# Fitting an antibody around a glutamate on HPr

One glutamate near the end of a helix sits at the center of this site, where several heavy-chain side chains converge on it. The target is an HPr family phosphocarrier protein from Bacillales, and the binder is an antibody Fv. Every structure and outcome here is computed rather than measured, so each verdict on binding is a prediction from a modeled interface.

Target sequence: MLSHTETMVRIVQEANEFQSSIVLKYNNKFIDAKSLLGLYTTMSDSEEYELHVNGTDAAEATKAMVQVFEKYGLRVKVAAS

Starting antibody: VH: EVQLQQSGPVLVKPGASVKISCKASGYDFDFYAIHWVRQSNGKSLEWIGRIRPSAGSTSYKHNFKDKASLTVDKSSSTAYMELHSLTSEDSAVYYCARNQYDYWGQGTTLTVSS VL: QAVVTQESALTTSPGETVTLTCRSSTGAVTLGGGANWVQEKPDHLFTGLIAGDLTRNPGVPARFSGSLIGDKAALTITGAQTEDEAIYFCALLYDTTWVFGGGTKLTVL

Predicted starting complex, target first:
Amino acid sequence: MLSHTETMVRIVQEANEFQSSIVLKYNNKFIDAKSLLGLYTTMSDSEEYELHVNGTDAAEATKAMVQVFEKYGLRVKVAAS
Amino acid sequence: EVQLQQSGPVLVKPGASVKISCKASGYDFDFYAIHWVRQSNGKSLEWIGRIRPSAGSTSYKHNFKDKASLTVDKSSSTAYMELHSLTSEDSAVYYCARNQYDYWGQGTTLTVSS
Amino acid sequence: QAVVTQESALTTSPGETVTLTCRSSTGAVTLGGGANWVQEKPDHLFTGLIAGDLTRNPGVPARFSGSLIGDKAALTITGAQTEDEAIYFCALLYDTTWVFGGGTKLTVL
Repeated sequence: MLSHTETMVRIVQEANEFQSSIVLKYNNKFIDAKSLLGLYTTMSDSEEYELHVNGTDAAEATKAMVQVFEKYGLRVKVAAS
Repeated sequence: EVQLQQSGPVLVKPGASVKISCKASGYDFDFYAIHWVRQSNGKSLEWIGRIRPSAGSTSYKHNFKDKASLTVDKSSSTAYMELHSLTSEDSAVYYCARNQYDYWGQGTTLTVSS
Repeated sequence: QAVVTQESALTTSPGETVTLTCRSSTGAVTLGGGANWVQEKPDHLFTGLIAGDLTRNPGVPARFSGSLIGDKAALTITGAQTEDEAIYFCALLYDTTWVFGGGTKLTVL
């Protein structure tokens, strides 16, 4: 059983492999998925997150981030472009 | 804990191909990229490419696109790099490194000599 | 194409603070494209120190910190120790490819 802290670290690790901007929308807040502090202060519960990815590697980044969320049992919706 | 164990040193003649292995342990192999990097003349590092094991997707530096082929075997948690058409300029130490370069293999010395 | 520039060598003494820098030829280094910092010790011992979000990897001593200073990424060693004598590389991501700097040889005398 991974803790919320371990899950947030993994999200950050994956996000920082990509050049694209990767932002999570959660309770009408936008959180930089590349910032561990940002996730710690905002991402606290089992919630649905909206994933916003923008950049030249966005397609691959989106697939990778969805896989991380699914592995840890987090719900994610990819934002319509 | 996290370990990347590479195959041993290789001595080959020009024109040969070689396959270097990188066996991972201590973490969920499928969900971490593996990068391949070489160190020539004992100092400079050159990124070769990376592979994401879950989908087998790869990215290569343009000058290695025809030189290197990256694969994985998820059942053995092992990443492979095959190097083709070797020349003496390919002599270097080759490393695998995990996502965000946090853990590195011990290196595989490749010597290409006539 | 892109070039990542580091000091070739720096000398410091035990207890001193030293800062290594990492510059991109294409523009300012930003948080979303921040440097990964790696230490090479003798016998090809490579260890990741700082992740792209400027945080220390597990097990890395607290004297190591990553930051952005002006247009550059920086690695600061606060209270350098003799065992910190090593070569330090930074890596930057450009689209889908990574570029390493030439490495900084840190001498601690």

Numbering runs sequentially along each chain. Antibody residues are marked heavy or light, and all others belong to the target.

The central glutamate, Glu17, starts out hydrogen-bonded to heavy His35, heavy Asn99 and heavy Gln100. The heavy chain also reaches a second helix, including Glu60, Gln67 and Lys71, while the light chain meets Val12 and several loop residues. Each variant is built on the current lead and compared with it, beginning with the starting antibody.

## Heavy Tyr32Arg + light Leu93Ile

Heavy Tyr32 rests against Arg10, and light Leu93 against Phe18 and Gln19. Replacing both is predicted to be severely damaging, and no reliable complex emerges. An arginine facing Arg10 could be repelled, and isoleucine's earlier branch could fit poorly, but the pairing hides which matters.

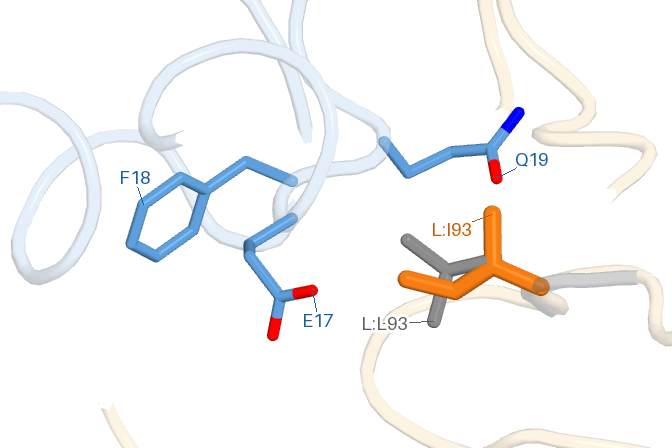
Light Leu93Ile overlaid on the earlier pose near Glu17, Phe18 and Gln19, with the old side chain gray, the new one orange and target residues blue. In every panel, a dashed line is a polar contact in that particular model; a bond that most other predictions lack is treated as absent in the text.

## Heavy Ala55Leu + heavy Thr58Ile

Neither of these CDR-H2 residues touches the target consistently. The variant is superior by the score and becomes the current lead.

Heavy Leu55 now lies across Lys63, Ala64 and Gln67, while heavy Ile58 makes no steady contact. Heavy Arg50 also gains a salt bridge and a backbone hydrogen bond to Glu17. Leucine plausibly covers helix surface that alanine cannot reach, though its contribution is not isolated.

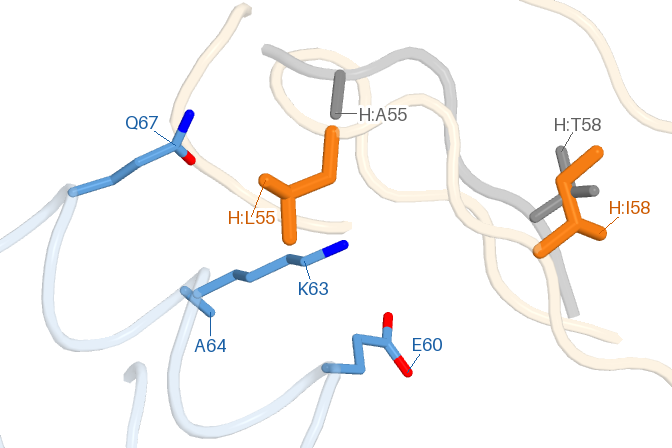
Heavy Ala55Leu + heavy Thr58Ile beside Glu60, Lys63, Ala64 and Gln67.

## Heavy Phe31Glu + heavy Tyr32Ala

In CDR-H1, heavy Phe31 leans on Lys71, while heavy Tyr32 both touches and hydrogen-bonds to Arg10. The substitutions are predicted to diminish binding.

Heavy Glu31 forms a salt bridge with Arg10 and a hydrogen bond to Tyr72, but heavy Ala32 loses contact, and heavy Asn99 drops its bond to Glu17. The new charge pair apparently cannot repay the loss of two rings.

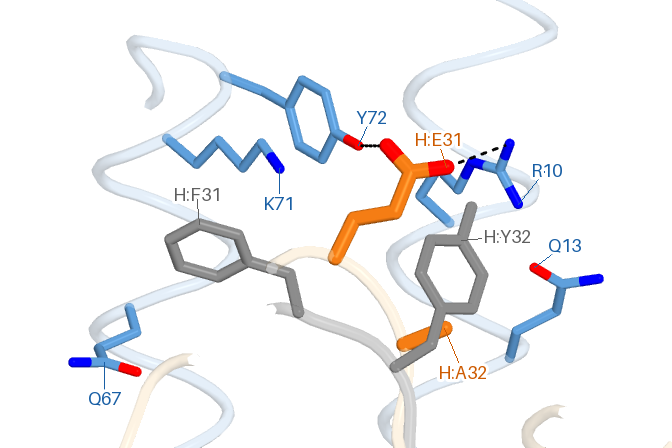
Heavy Phe31Glu + heavy Tyr32Ala with Arg10, Gln13, Gln67, Lys71 and Tyr72.

## Heavy Tyr32Phe + light Leu93Arg

Here heavy Tyr32, beside Arg10, loses only its hydroxyl, and a charge replaces the leucine against Phe18 and Gln19. By the score, the result is inferior.

Heavy Phe32 still touches Arg10, without the hydrogen bond. Light Arg93 bonds to the backbones of Asn16 and Phe18 but brings its positive charge close to Lys34. Either the missing bond or the repulsion could explain the decline.

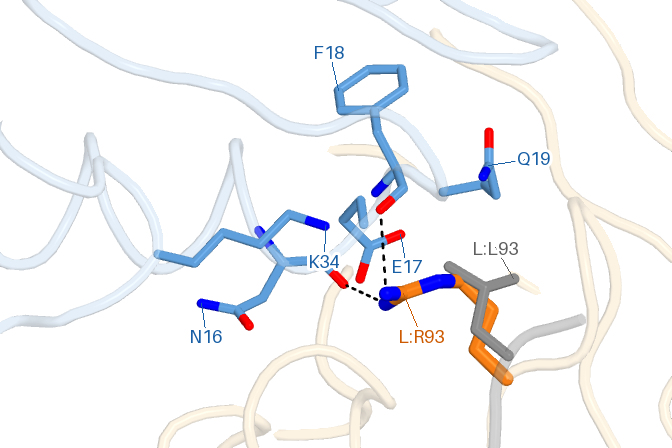
Light Leu93Arg among Asn16, Glu17, Phe18, Gln19 and Lys34.

## Heavy Arg50Lys + light Trp98Tyr

Heavy Arg50 forms salt bridges with Glu17 and Glu60 and bonds to the Glu17 backbone, while light Trp98 sits against Glu17. Conservative as they look, these substitutions are predicted to diminish binding sharply, leaving no dependable pose. Lysine keeps the charge but may be unable to serve both carboxylates as arginine's broad tip does. The smaller tyrosine ring could also contribute.

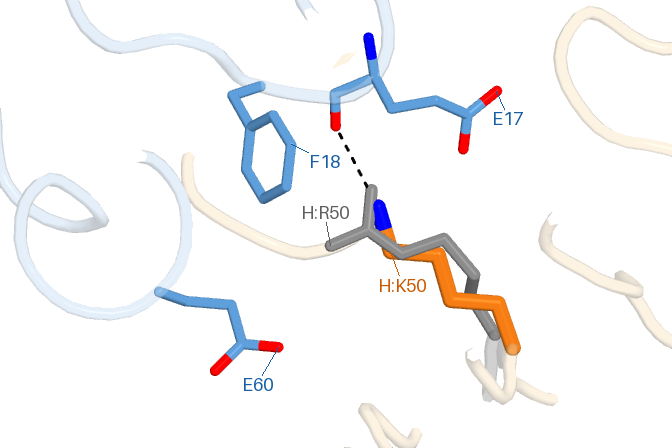
Heavy Arg50Lys near Glu17, Phe18 and Glu60.

## Heavy Arg50Gly + light Gly32Glu

This variant removes the side chain linking Glu17 and Glu60 and adds one at light Gly32, which only grazes Lys34. It is far inferior by the score, with no convincing placement on the target. Any attraction to Lys34 seems insufficient to replace two salt bridges, and the new glutamate might itself crowd the loop.

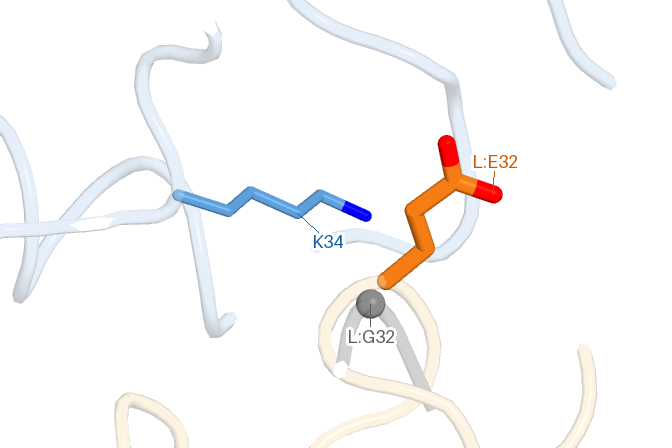
Light Gly32Glu near Lys34, overlaid on the earlier pose.

## Heavy Asp28Asn + heavy Ser54Arg

Heavy Asp28 pairs its charge with Lys71, and heavy Ser54 hydrogen-bonds to Gln67. The predicted effect of changing both is highly damaging.

The antibody adopts a different pose, with heavy Arg54 against Asn16 and Glu17 and heavy Asn28 out of steady contact. Losing a salt bridge while enlarging a small residue probably disfavors the original arrangement.

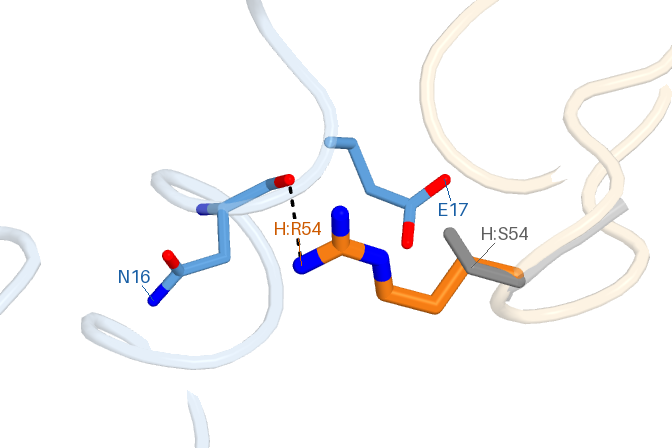
Heavy Ser54Arg by Asn16 and Glu17, with the old binder overlaid on the new pose.

## Heavy Asn99Leu + light Asn57Leu

Heavy Asn99, in CDR-H3, hydrogen-bonds to Glu17 and the Gln13 backbone. Light Asn57 has no regular target partner. The two leucines are predicted to boost binding, and this becomes the current lead.

Heavy Leu99 nestles against Gln13 and Glu17, heavy Phe31 gains contact with Gln67, and light Leu57 stays out of the interface. With other polar partners around Glu17, covering the nonpolar stems of these side chains may be worth more than asparagine's bonds. The light substitution could still help indirectly.

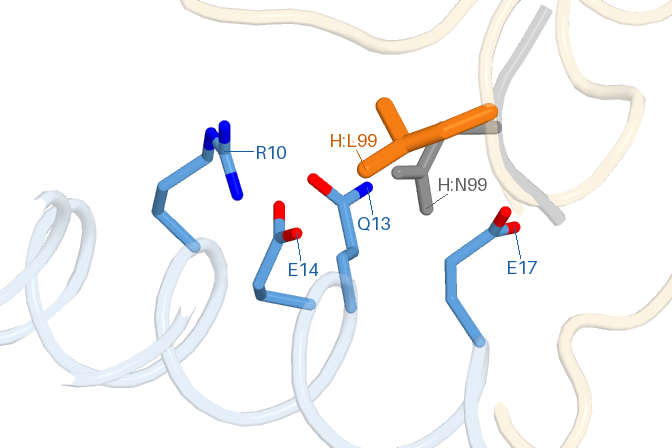
Heavy Asn99Leu with Arg10, Gln13, Glu14 and Glu17.

## Heavy Leu55Val + light Asp53Thr

Heavy Leu55 spans Lys63, Ala64 and Gln67, and light Asp53 touches Val12. The pair is predicted to be tolerated, with essentially no change, so the current lead stays.

Heavy Val55 reaches only Lys63, and light Thr53 loses contact. Gains elsewhere, including a hydrogen bond from heavy Asp102 to Gln13, may compensate. Leucine's full reach does not appear essential.

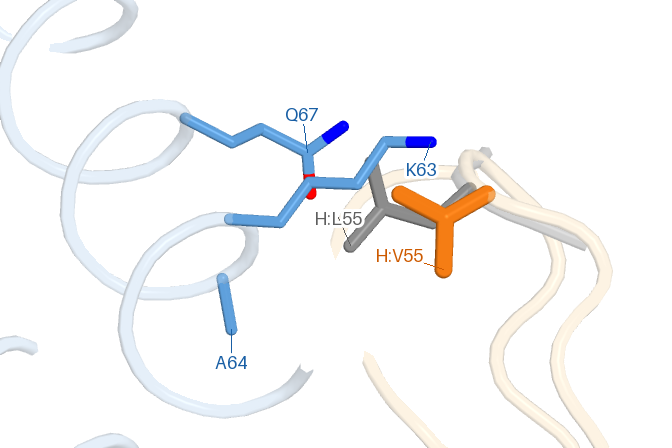
Heavy Leu55Val beside Lys63, Ala64 and Gln67.

## Heavy Phe31Gly + heavy Leu99Tyr

Heavy Phe31 contacts Gln67 and Lys71 and bonds through its backbone to Arg10, while heavy Leu99 lies against Gln13 and Glu17. Shrinking one and enlarging the other proves far inferior by the score, and the pose becomes uncertain. Glycine gives up the ring's packing, and tyrosine may be too bulky for the center of the site.

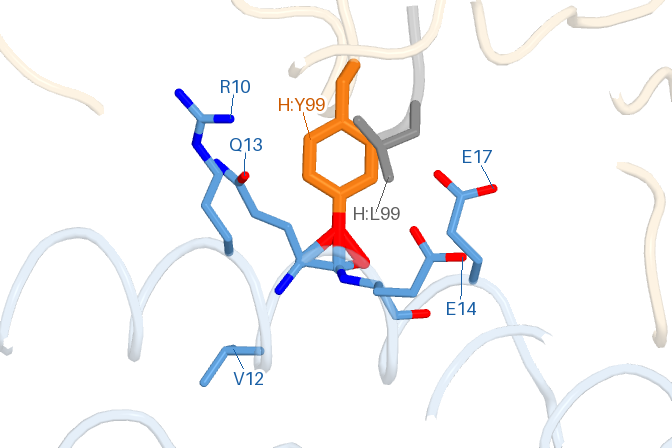
Heavy Leu99Tyr near Arg10, Val12, Gln13, Glu14 and Glu17.

## Heavy Arg50Asp + heavy Leu55Arg

Heavy Arg50 holds Glu17 and Glu60, and heavy Leu55 covers Lys63, Ala64 and Gln67. Predicted binding diminishes drastically, and the complex has no trustworthy arrangement. Both substitutions risk repulsion, with aspartate facing two glutamates and arginine approaching Lys63.

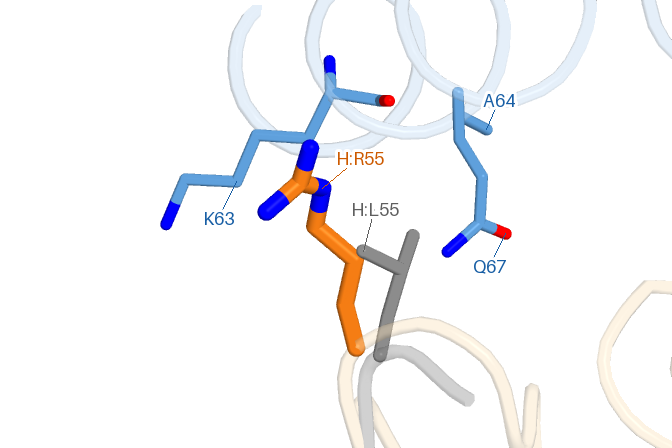
Heavy Leu55Arg overlaid on the earlier pose by Lys63, Ala64 and Gln67.

## Heavy Asp28Asn + heavy Tyr32His

These substitutions neutralize the salt-bridge partner of Lys71 and shrink the ring against Arg10. They are predicted to be very damaging, with no credible pose. Both variants carrying heavy Asp28Asn fare badly, which suggests the charge matters, although each has a second substitution that could be responsible.

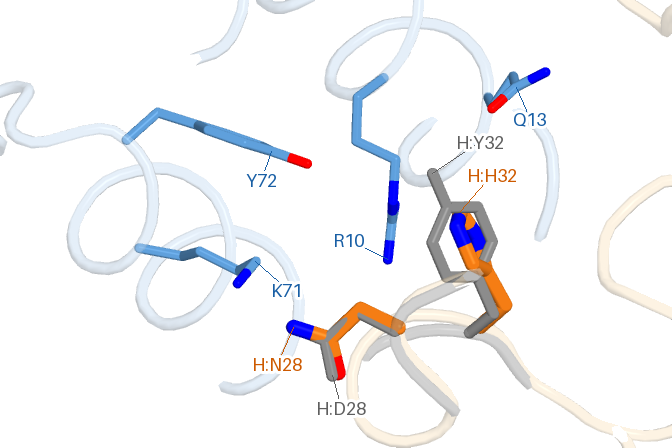
Heavy Tyr32His + heavy Asp28Asn overlaid on the earlier pose with Arg10, Gln13, Lys71 and Tyr72.

## Light Thr55Ile + light Tyr94Phe

Light Thr55, in CDR-L2, has no lasting contact, and light Tyr94 just brushes Gln19. This pair is predicted to be advantageous and is carried forward as the current lead.

Light Ile55 settles against Val12 and Leu36, while light Phe94 makes no steady contact. Light Asp53 leaves Val12, and heavy Phe31 adds packing with Arg10, Val68 and Tyr72. Isoleucine covering a hydrophobic patch is the likeliest explanation, though it is not tested alone.

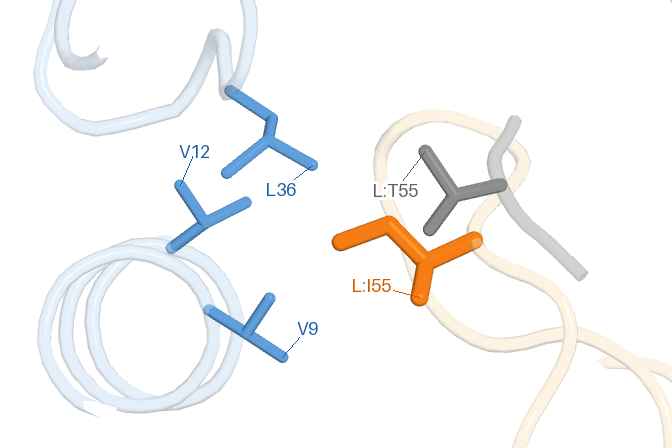
Light Thr55Ile near Val9, Val12 and Leu36.

## Heavy Leu99Phe + light Gly52Glu

Heavy Leu99 now fits against Gln13, Glu14 and Glu17, and light Gly52 skims Val12 and Asn16. The variant is greatly inferior by the score and yields no reliable pose. Like tyrosine, phenylalanine may overfill the space at heavy 99. The glutamate could also be costly so close to nonpolar Val12.

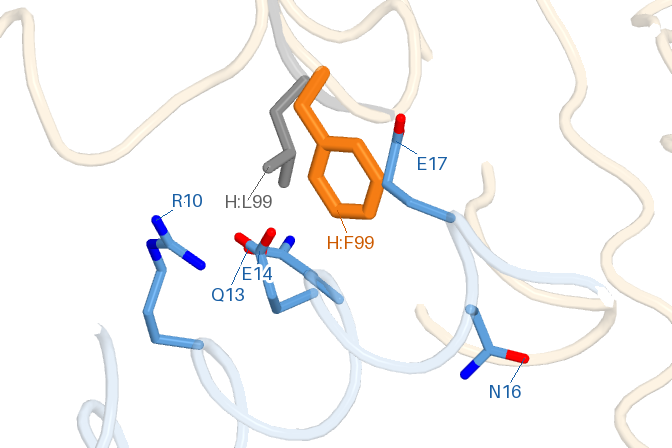
Heavy Leu99Phe overlaid on the earlier pose among Arg10, Gln13, Glu14, Asn16 and Glu17.

## Heavy Arg52Met + light Gly52Leu

Heavy Arg52 forms salt bridges with Glu14 and Glu60 and touches Phe18 and Ala64, while light Gly52 makes only glancing contact with Val12 and Asn16. Together the replacements are predicted to diminish binding substantially.

The pose shifts. Light Leu52 reaches Val9, Val12, Gln13 and Leu36, but heavy Met52 keeps only Phe18, and heavy Arg50 loses its bridge to Glu60. The added packing seems a poor trade for the charge network, and may itself displace the antibody.

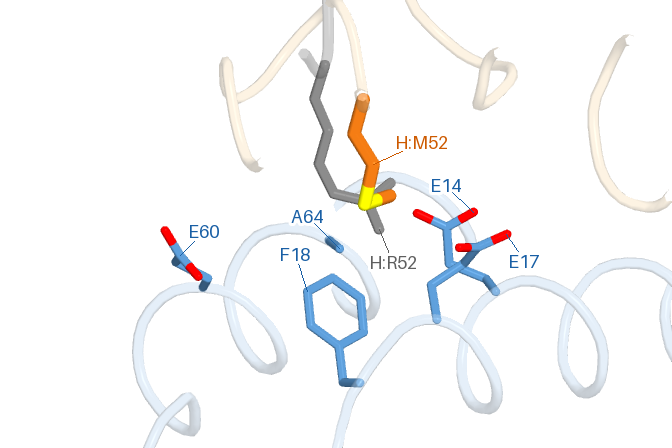
Heavy Arg52Met with Glu14, Glu17, Phe18, Glu60 and Ala64.

## Light Ile55Phe + light Thr96Leu

Light Ile55 covers Val12 and Leu36, and light Thr96 touches Asp57. Enlarging both is predicted to be damaging.

Light Phe55 keeps Leu36 but trades Val12 for Val9. Light Leu96 retains Asp57 and bonds through its backbone to Gln19. However, light Asp53 loses its hydrogen bond to the Leu36 backbone, and light Asp95 lets go of Thr56. The extra bulk may nudge these neighbors out of position.

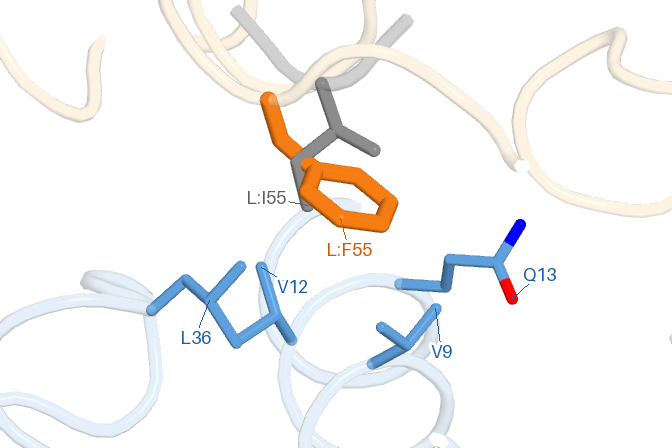
Light Ile55Phe beside Val9, Val12, Gln13 and Leu36.

## What this target wants

The best design overall carries heavy Ala55Leu + Thr58Ile + Asn99Leu and light Thr55Ile + Asn57Leu + Tyr94Phe. It is far superior to the start by the score, with a confidently modeled interface.

Final antibody: VH: EVQLQQSGPVLVKPGASVKISCKASGYDFDFYAIHWVRQSNGKSLEWIGRIRPSLGSISYKHNFKDKASLTVDKSSSTAYMELHSLTSEDSAVYYCARLQYDYWGQGTTLTVSS VL: QAVVTQESALTTSPGETVTLTCRSSTGAVTLGGGANWVQEKPDHLFTGLIAGDLIRLPGVPARFSGSLIGDKAALTITGAQTEDEAIYFCALLFDTTWVFGGGTKLTVL

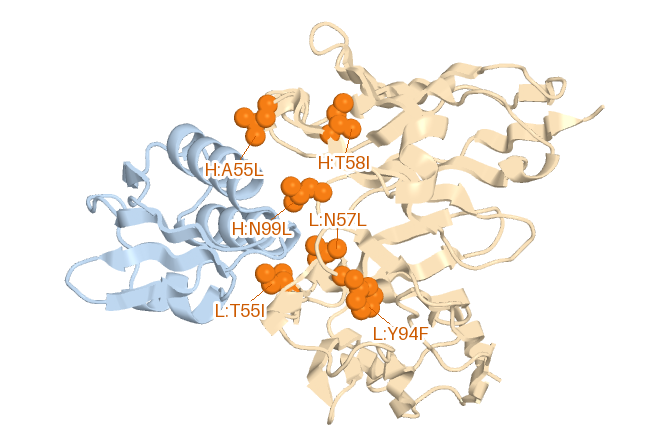
The final complex, with the target pale blue, the antibody pale orange and side chains that differ from the start shown as orange spheres.

The predictions favor a charged, polar core: arginines at heavy 50 and 52 for Glu14, Glu17 and Glu60, with heavy His35, heavy Gln100 and light Trp98 surrounding Glu17. In CDR-H1, they favor keeping heavy Asp28 opposite Lys71, heavy Phe31 between the helices and heavy Tyr32 against Arg10.

Around those anchors, medium-sized aliphatic side chains fare best: leucine at heavy 99, leucine or valine at heavy 55, and isoleucine at light 55 over Val12 and Leu36. Light Leu93 is worth keeping against Phe18 and Gln19.

The predictions discourage replacing either arginine, putting rings at heavy 99 or light 55, enlarging heavy Ser54 or light Gly52, and bringing positive charge near Arg10, Lys34 or Lys63. Since every substitution comes paired with another, these preferences remain inferences. The recurring pattern is to add modest hydrophobic contact while leaving the salt bridges intact.